# Mutating a nanobody against a Ruminococcus relaxase domain protein

The starting design is a 124-residue nanobody that sits with its CDR2 against a patch of helices and loops on its target, a relaxase/mobilization nuclease domain-containing protein from Ruminococcus.

Target sequence: MFVTATFVAIPEKTQTATAMKRVLDYVMQDKKTMFYDRENDRSYKLVSGQNCIPKAAFNEFLATKHRFNKAKGVFFKQYVQSFKPDCGATPQQIHQIGLETAKAFEEFEVVVATHIDRDHWHNHFVVNSVNSETGLKIQINEKGLEELRNRSDQICQQFGLEVLTPYQKPKQRSMNQREYRTAIRGDSKKLRLMNAIDMAVVHSQSKEKFIENMKRLGYGVKWIDRYKYITYTTPDGQRKKENQPNHKNIA

Starting nanobody: QVQLQESGGGLVQAGGSLRLSCAASEHDPRISTVGWFRQAPGKEREFVAAIQLSFYFTYYADSVKGRFTISRDNAKRTQYLQMSSLKPEDTAVYYCAARFRGSRDPGPEGYAYWGQGTQVTVSS

The two are predicted to dock like this:
């Protein structure tokens, strides 16, 4: 199953300190952001700050505005990154995707909050309108939003979440297309396996979880610790041997 | 070394429009933001507008917001300042400037590369 994340701007017509506090309190609610991991008997608060501390974010956002004499006009920007049900990502992975996405805002103060209280999990981004280092107020037009969407897709790919693309019929073309297809076809099954391994490694914190995630992608895994290679069975039944993955994330 | 070259300045009547261009001689991957400053006689150089190269985020001084539009063509290493509804108060030398990623100075001192300037004169 491929994961597609949508990225949308949330307009806020009321741009006051009170409205900003209300939004910050809403996105950080425990009932929306607390995740209990039954397998590890742990709870996680899925709220983080970029260039700010979440508990103090309202006051820090105001302090930045006052430092630069920018306490009027647009106070904050809000964005939502939404994921399909059954995307195969854990709540922690979704939160990490949010943190990586927030880096697009550079020195701006950002609160990233992951909501898991509904079927569609999503990241909220609350961005101070004033840059914490330069004091410049950000404007994000349609081109800027398009680039944020492209970044969101790139981050999902880096976490091993493939971005679904619309179906396109292959075009029969010149010798260049034939040459390209021949080169790619020779490695296509291996490349798919390597991409699946990379995706599963990113989403796995144990050997058992890695095997489970590989099965979700259609691959069998035979992993015996004393063996140098892991044997994978592709969806069409072929066997491939590869080195064990980087064990820091799995072992 | 990056060199910035402005063009498009001149004389215009109040209410008119001008489009300034600024081209960079070469790529510098340290540049995160490019923009425009202006300086009227007897005044300090002041920020006008800037655009971030990676995400095209834009920034405007309050005095020009709604009248000026900054844009960027990354392939040509060129930025544009479309100035509309010009006022005599917009009369100044306009400087193109580029800012490195991570610069901490918010004013002109935080910009690493500067053009030589182009005169814009708005008559009554």

Numbering runs sequentially along each chain, not by an antibody scheme. The binder's Phe55, Tyr56, Phe57 and Tyr59 lay their rings on the target, while its Thr58 pairs backbone to backbone with target Gln139. From CDR3, Arg104 and Pro106 reach target Glu133 and Thr134.

Each step mutates the parent sequence, meaning the best design so far. All structures and outcomes here are computed predictions, not experimental measurements.

1. Would R104F make this nanobody worse or better at binding? Worse, by prediction. Arg104 forms a salt bridge with target Glu133, whereas the variant cannot be placed reliably. A bulky hydrophobic ring may be a poor neighbor for that acid.

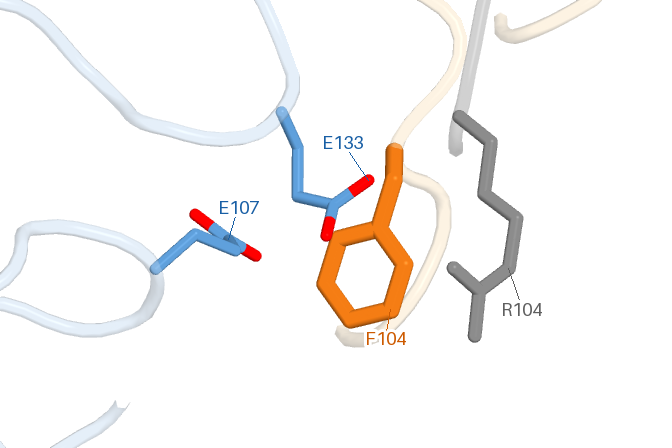
R104F near target Glu107 and Glu133, with the old side chain gray, the new one orange and target residues blue. Here and below, any dashes link polar atoms that lie close in one sampled model; only those that persist from model to model count as bonds in the text.

2. After F55L, does the nanobody bind more or less avidly? Less avidly, the model suggests. Phe55 rests against target Ala104, Glu147, Leu148 and Arg151; leucine gives up Arg151 and picks up Phe105. The binder shifts, and despite some new contacts, its Phe57 leaves target Phe105 and Leu148 and its Phe47 leaves target Leu136. The broad ring at 55 probably helps seat the wider interface.

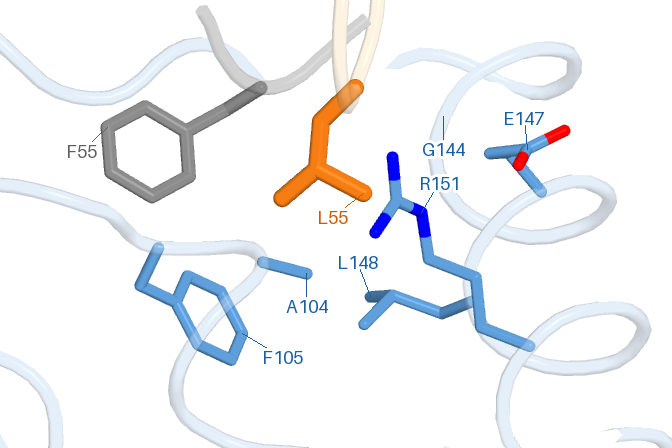
F55L among target Ala104, Phe105, Glu147, Leu148 and Arg151.

3. Would Q52L, R104H and Y111F together tighten or loosen the grip? They are predicted to loosen it greatly. In the parent sequence, Gln52 hydrogen-bonds to target Glu106, Arg104 pairs with target Glu133, and Tyr111 makes no lasting contact. The variant has no dependable pose, perhaps because both acids lose good partners.

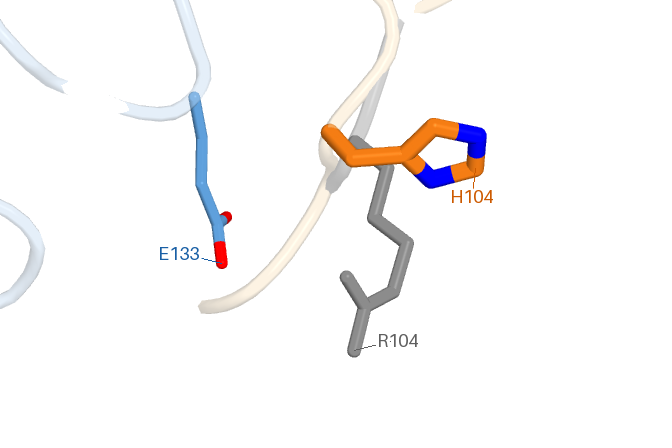
R104H beside target Glu133, overlaid on the parent's pose.

4. How does predicted affinity change with F55V, Y59V and G102K? It falls steeply, and no clear binding mode remains. Binder Tyr59 normally covers target Phe108, Leu136, Lys137 and Ile138, while binder Gly102 grazes target Glu107. Valine is plausibly too short to replace either ring, though the lysine may also contribute.

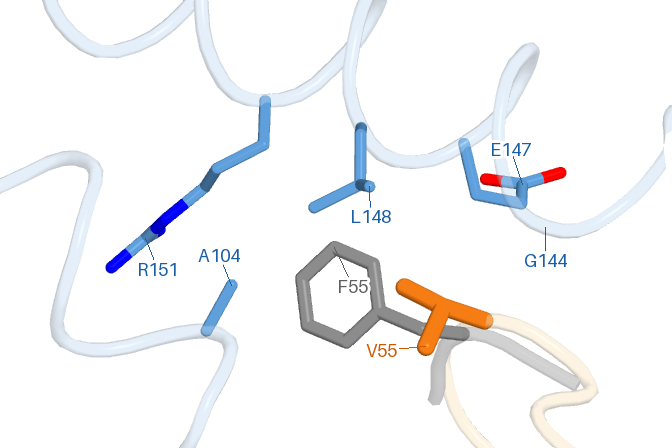
F55V near target Ala104, Glu147, Leu148 and Arg151, overlaid on the parent's pose.

5. Is the variant with F57N, T58I and P106R a downgrade from the parent sequence? Yes, a large predicted downgrade. Phe57 nestles among target Phe105, Ile138, Ile140 and Leu148, an oily setting unlikely to welcome asparagine. The binder's partners for target Gln139 and Thr134 change too, so the resulting uncertain placement has no isolated cause.

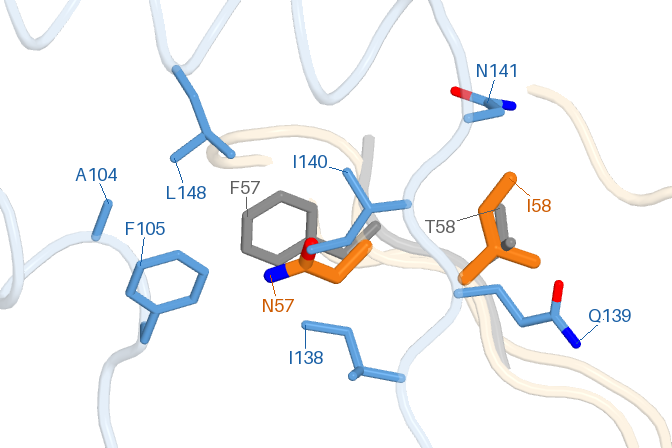
F57N and T58I near target Phe105, Ile138, Gln139 and Ile140, overlaid on the parent's pose.

6. Would Q52F, Y56Q and T58K make binding worse or better? Far worse in the model, which finds no convincing pose. Tyr56 lies along target Lys143 and Glu147, and glutamine offers them less flat surface. Phenylalanine cannot reproduce the hydrogen bond from binder Gln52 to target Glu106, and lysine might disturb the backbone pairing.

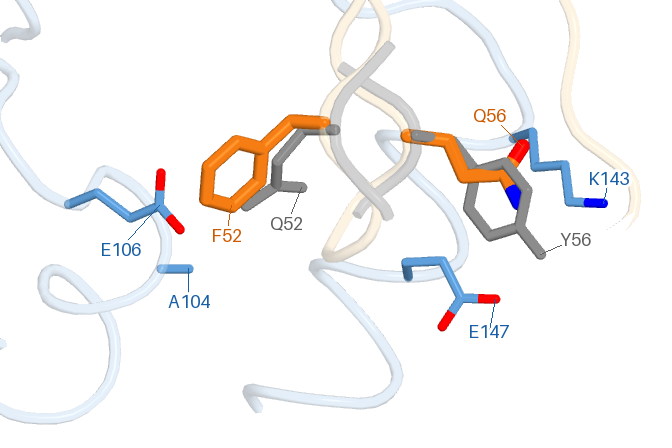
Q52F and Y56Q near target Glu106, Lys143 and Glu147, overlaid on the parent's pose.

7. After F57L, T58G and S103D, is binding more or less avid? Much less avid, by prediction, with the pose unresolved. Leucine may underfill the hollow that Phe57 occupies, and flexible glycine may loosen the backbone that pairs with target Gln139. Binder Ser103 has no stable contact to lose.

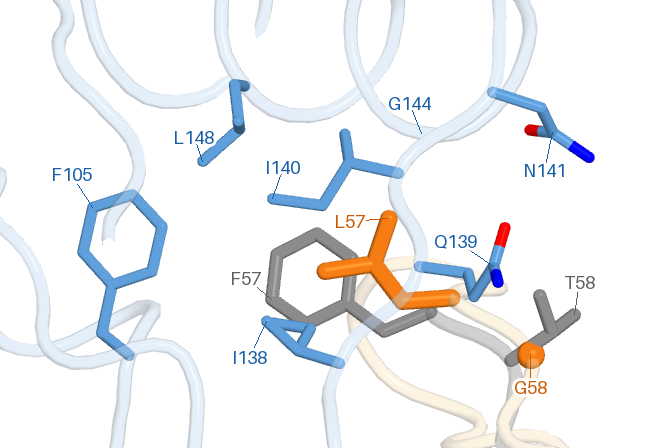
F57L and T58G near target Phe105, Ile138, Gln139 and Leu148, overlaid on the parent's pose.

8. Would Q52N, F55Y and F57M tighten or loosen the hold? The modelled hold loosens sharply. These mutations shorten the amide that reaches target Glu106, add a hydroxyl to one packed ring and replace another with a flexible chain. Each looks conservative, yet together they leave no trustworthy pose, suggesting that exact shape matters.

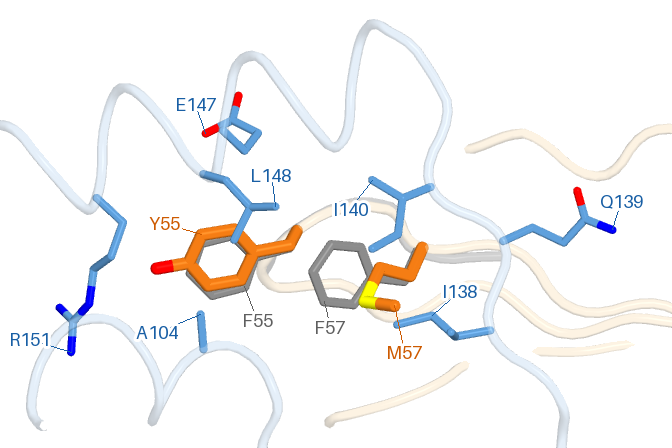
F55Y and F57M near target Ala104, Ile140, Leu148 and Arg151, overlaid on the parent's pose.

9. What happens to predicted affinity with S32F, L53T and G107T? It rises greatly, and this variant becomes the parent sequence. In CDR1, Ser32 has no regular partner, but Phe32 lies against target Glu106 and Glu107. Binder Gln52 loses its hydrogen bond, while binder Arg99 and Arg101 gain salt bridges to target Glu107 and Glu106, respectively. The ring may help organize this charge pairing. Positions 53 and 107 make no steady contact before or after, but could help indirectly.

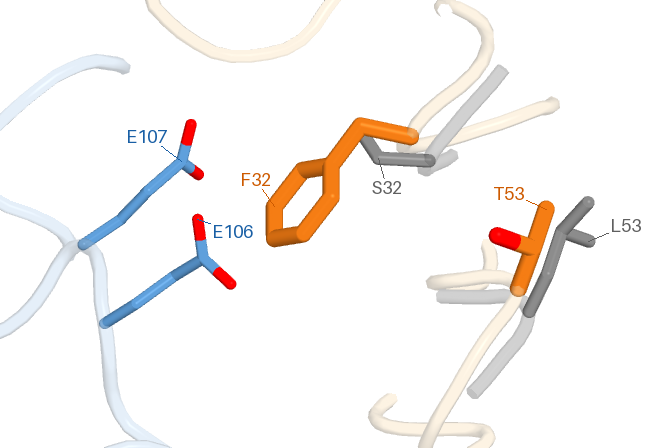
S32F and L53T with target Glu106 and Glu107.

10. Should R101I count as a downgrade from the new parent sequence? Yes, a severe one in the prediction. Arg101 both leans on target Glu106 and pairs with its charge. Isoleucine is shorter and neutral, and the variant lacks a reliable pose, so this pairing probably helps anchor CDR3.

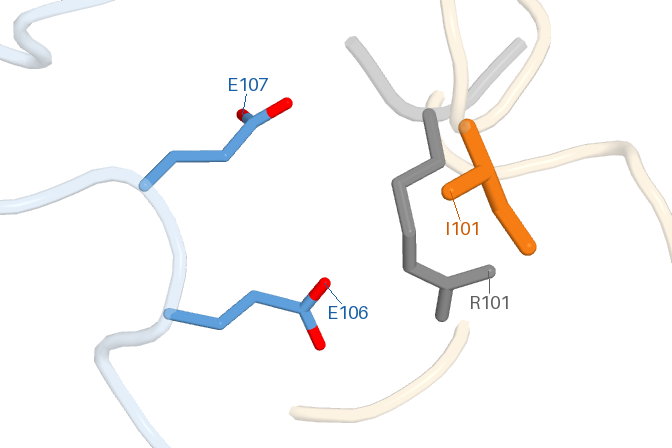
R101I near target Glu106 and Glu107, overlaid on the parent's pose.

11. Would S54G, Y56N and F57Y make a worse or better binder? A far worse one, as computed, with no settled placement. Ser54 only brushes target Glu147. Likelier causes are the loss of the ring against target Lys143 and Glu147, or the hydroxyl introduced into Phe57's hydrophobic surroundings.

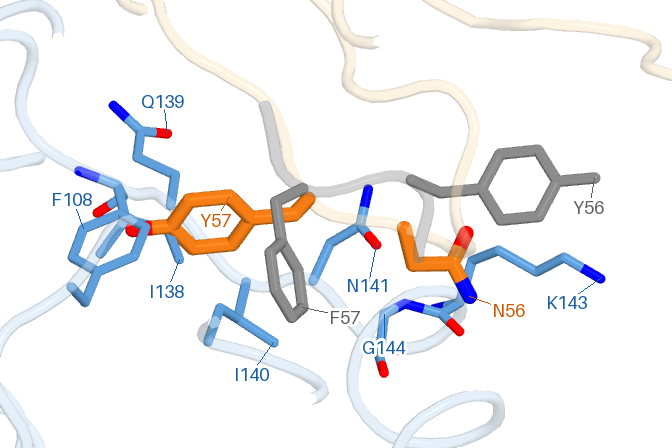
F57Y and Y56N near target Phe108, Ile138, Ile140 and Lys143, overlaid on the parent's pose.

12. After F100L, does the nanobody bind more or less avidly? More avidly, the model suggests, and the mutation is carried forward. Neither phenylalanine nor leucine at this CDR3 position touches the target consistently, so the contacts do not explain the gain.

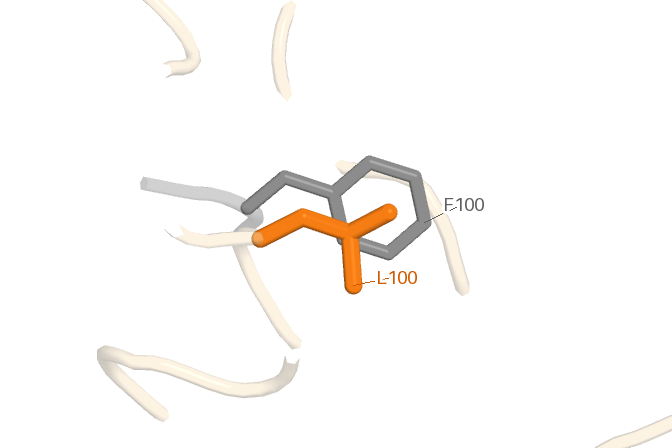
F100L, with no target residue close enough to draw.

13. Would F55W, Y56F and Y59N tighten or loosen the grip? The predicted grip becomes far looser, and the pose uncertain. Tryptophan may crowd Phe55's site by target Leu148 and Arg151, position 56 loses its hydroxyl, and asparagine is unlikely to match Tyr59's coverage of target Phe108 and Leu136. Their effects cannot be separated.

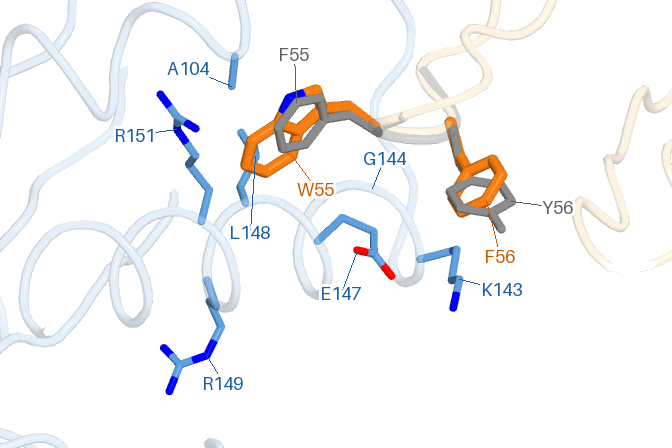
F55W and Y56F near target Lys143, Glu147, Leu148 and Arg151, overlaid on the parent's pose.

14. How does predicted affinity respond to T53L, S103R and P106V? It falls. Position 53, restored to leucine, still has no steady contact, and position 103 still just skims target Glu133. Val106 keeps proline's contact with target Thr134 and adds Leu136. These contacts offer no clear reason for the decline.

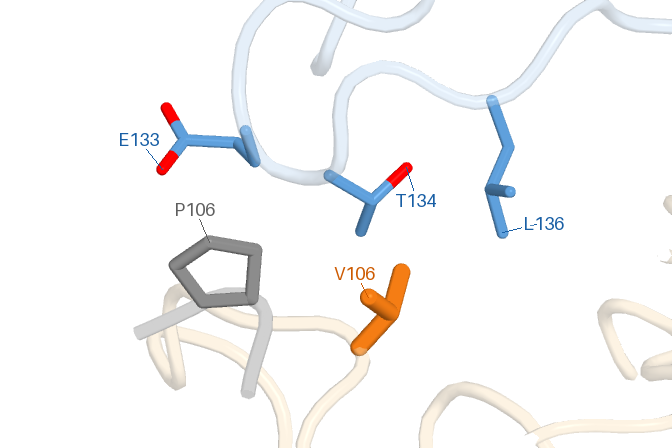
P106V beside target Glu133, Thr134 and Leu136.

15. Is Y56K a downgrade from the parent sequence? Yes, a major one by prediction. Tyr56's packing against target Lys143 and Glu147 gives way to a different pose, in which Lys56 forms a salt bridge with target Asp86. Lysine might seem a natural partner for Glu147, but the original site apparently prefers a ring lying along those side chains.

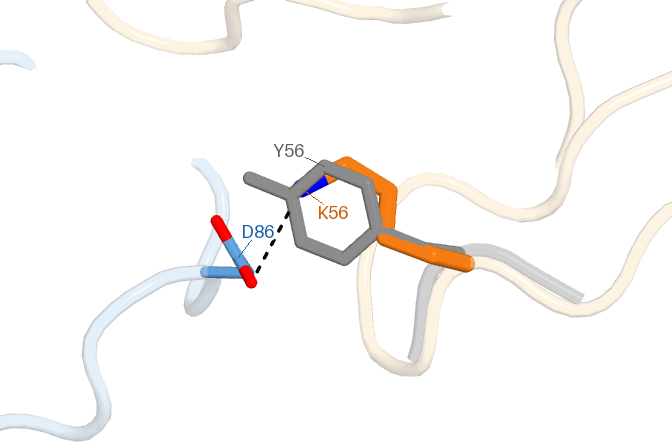
Y56K with target Asp86, the old binder overlaid on the new pose.

16. Would Y59L make binding worse or better? Much worse, the model predicts. The binder adopts another pose, with Leu59 against target Met199, His203, Asn213, Arg216 and Leu217. Hydrophobicity alone seems insufficient to replace tyrosine's broad face over target Phe108 and Leu136 through Ile138.

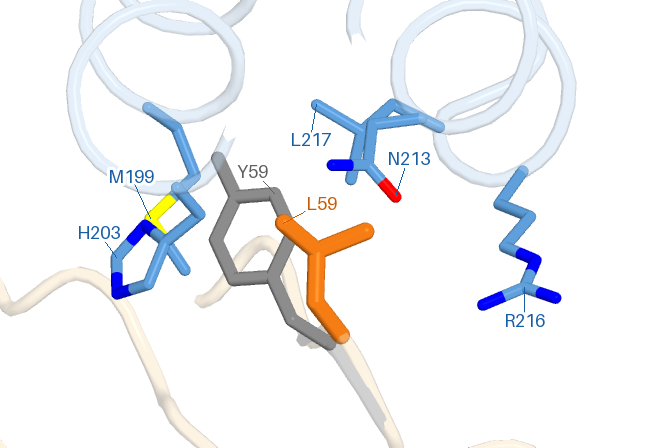
Y59L with target Met199, His203, Asn213, Arg216 and Leu217, the old binder overlaid on the new pose.

17. After R104N, is binding more or less avid? Apparently neither; predicted binding is about the same, and the parent sequence stays. Arginine's packing and salt bridge with target Glu133 dwindle to a light touch. The bridge thus looks dispensable here, and step 1 may reflect a dislike of phenylalanine, although its parent sequence differs.

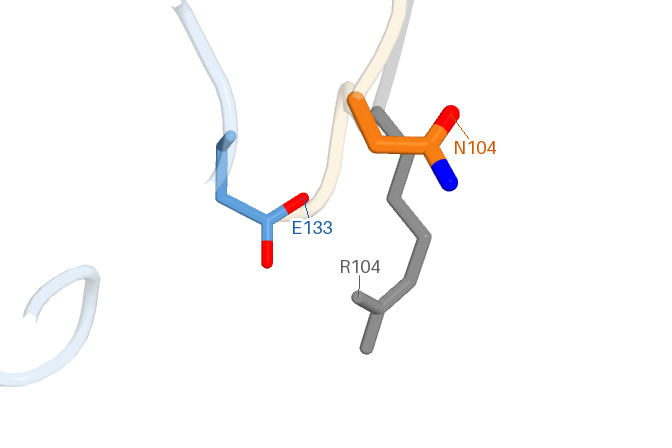
R104N beside target Glu133.

The best design overall carries S32F, L53T, F100L and G107T. It is predicted to bind far better than the starting nanobody, through a confidently modelled interface.

Final sequence: QVQLQESGGGLVQAGGSLRLSCAASEHDPRIFTVGWFRQAPGKEREFVAAIQTSFYFTYYADSVKGRFTISRDNAKRTQYLQMSSLKPEDTAVYYCAARLRGSRDPTPEGYAYWGQGTQVTVSS

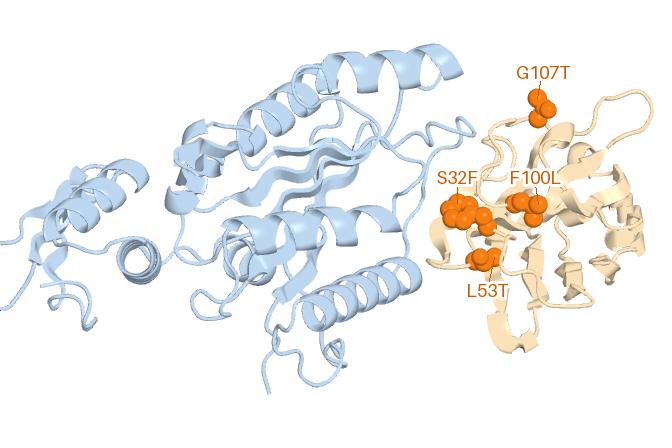
The final complex, with the target pale blue, the binder pale orange and side chains that differ from the start as orange spheres.

The predictions favor a binder with an aromatic CDR2: Phe55 against the target's helices, Tyr56 along target Lys143 and Glu147, Phe57 in the hydrophobic hollow, and Tyr59 over target Phe108 and Leu136. Binder Thr58 adds hydrogen bonds to the backbone of target Gln139. Single mutations support the rings at 55, 56 and 59, while the case for 57 and 58 rests on combined changes.

They also favor meeting target Glu106 and Glu107 with positive charge, from binder Arg101 and probably Arg99, with Phe32 packed alongside. Leucine is preferred to phenylalanine at binder position 100, and position 104 accepts polar arginine or asparagine. The changes to avoid are replacing the CDR2 rings with aliphatic or charged side chains, trading Arg101 for a hydrophobe, and placing phenylalanine at 104.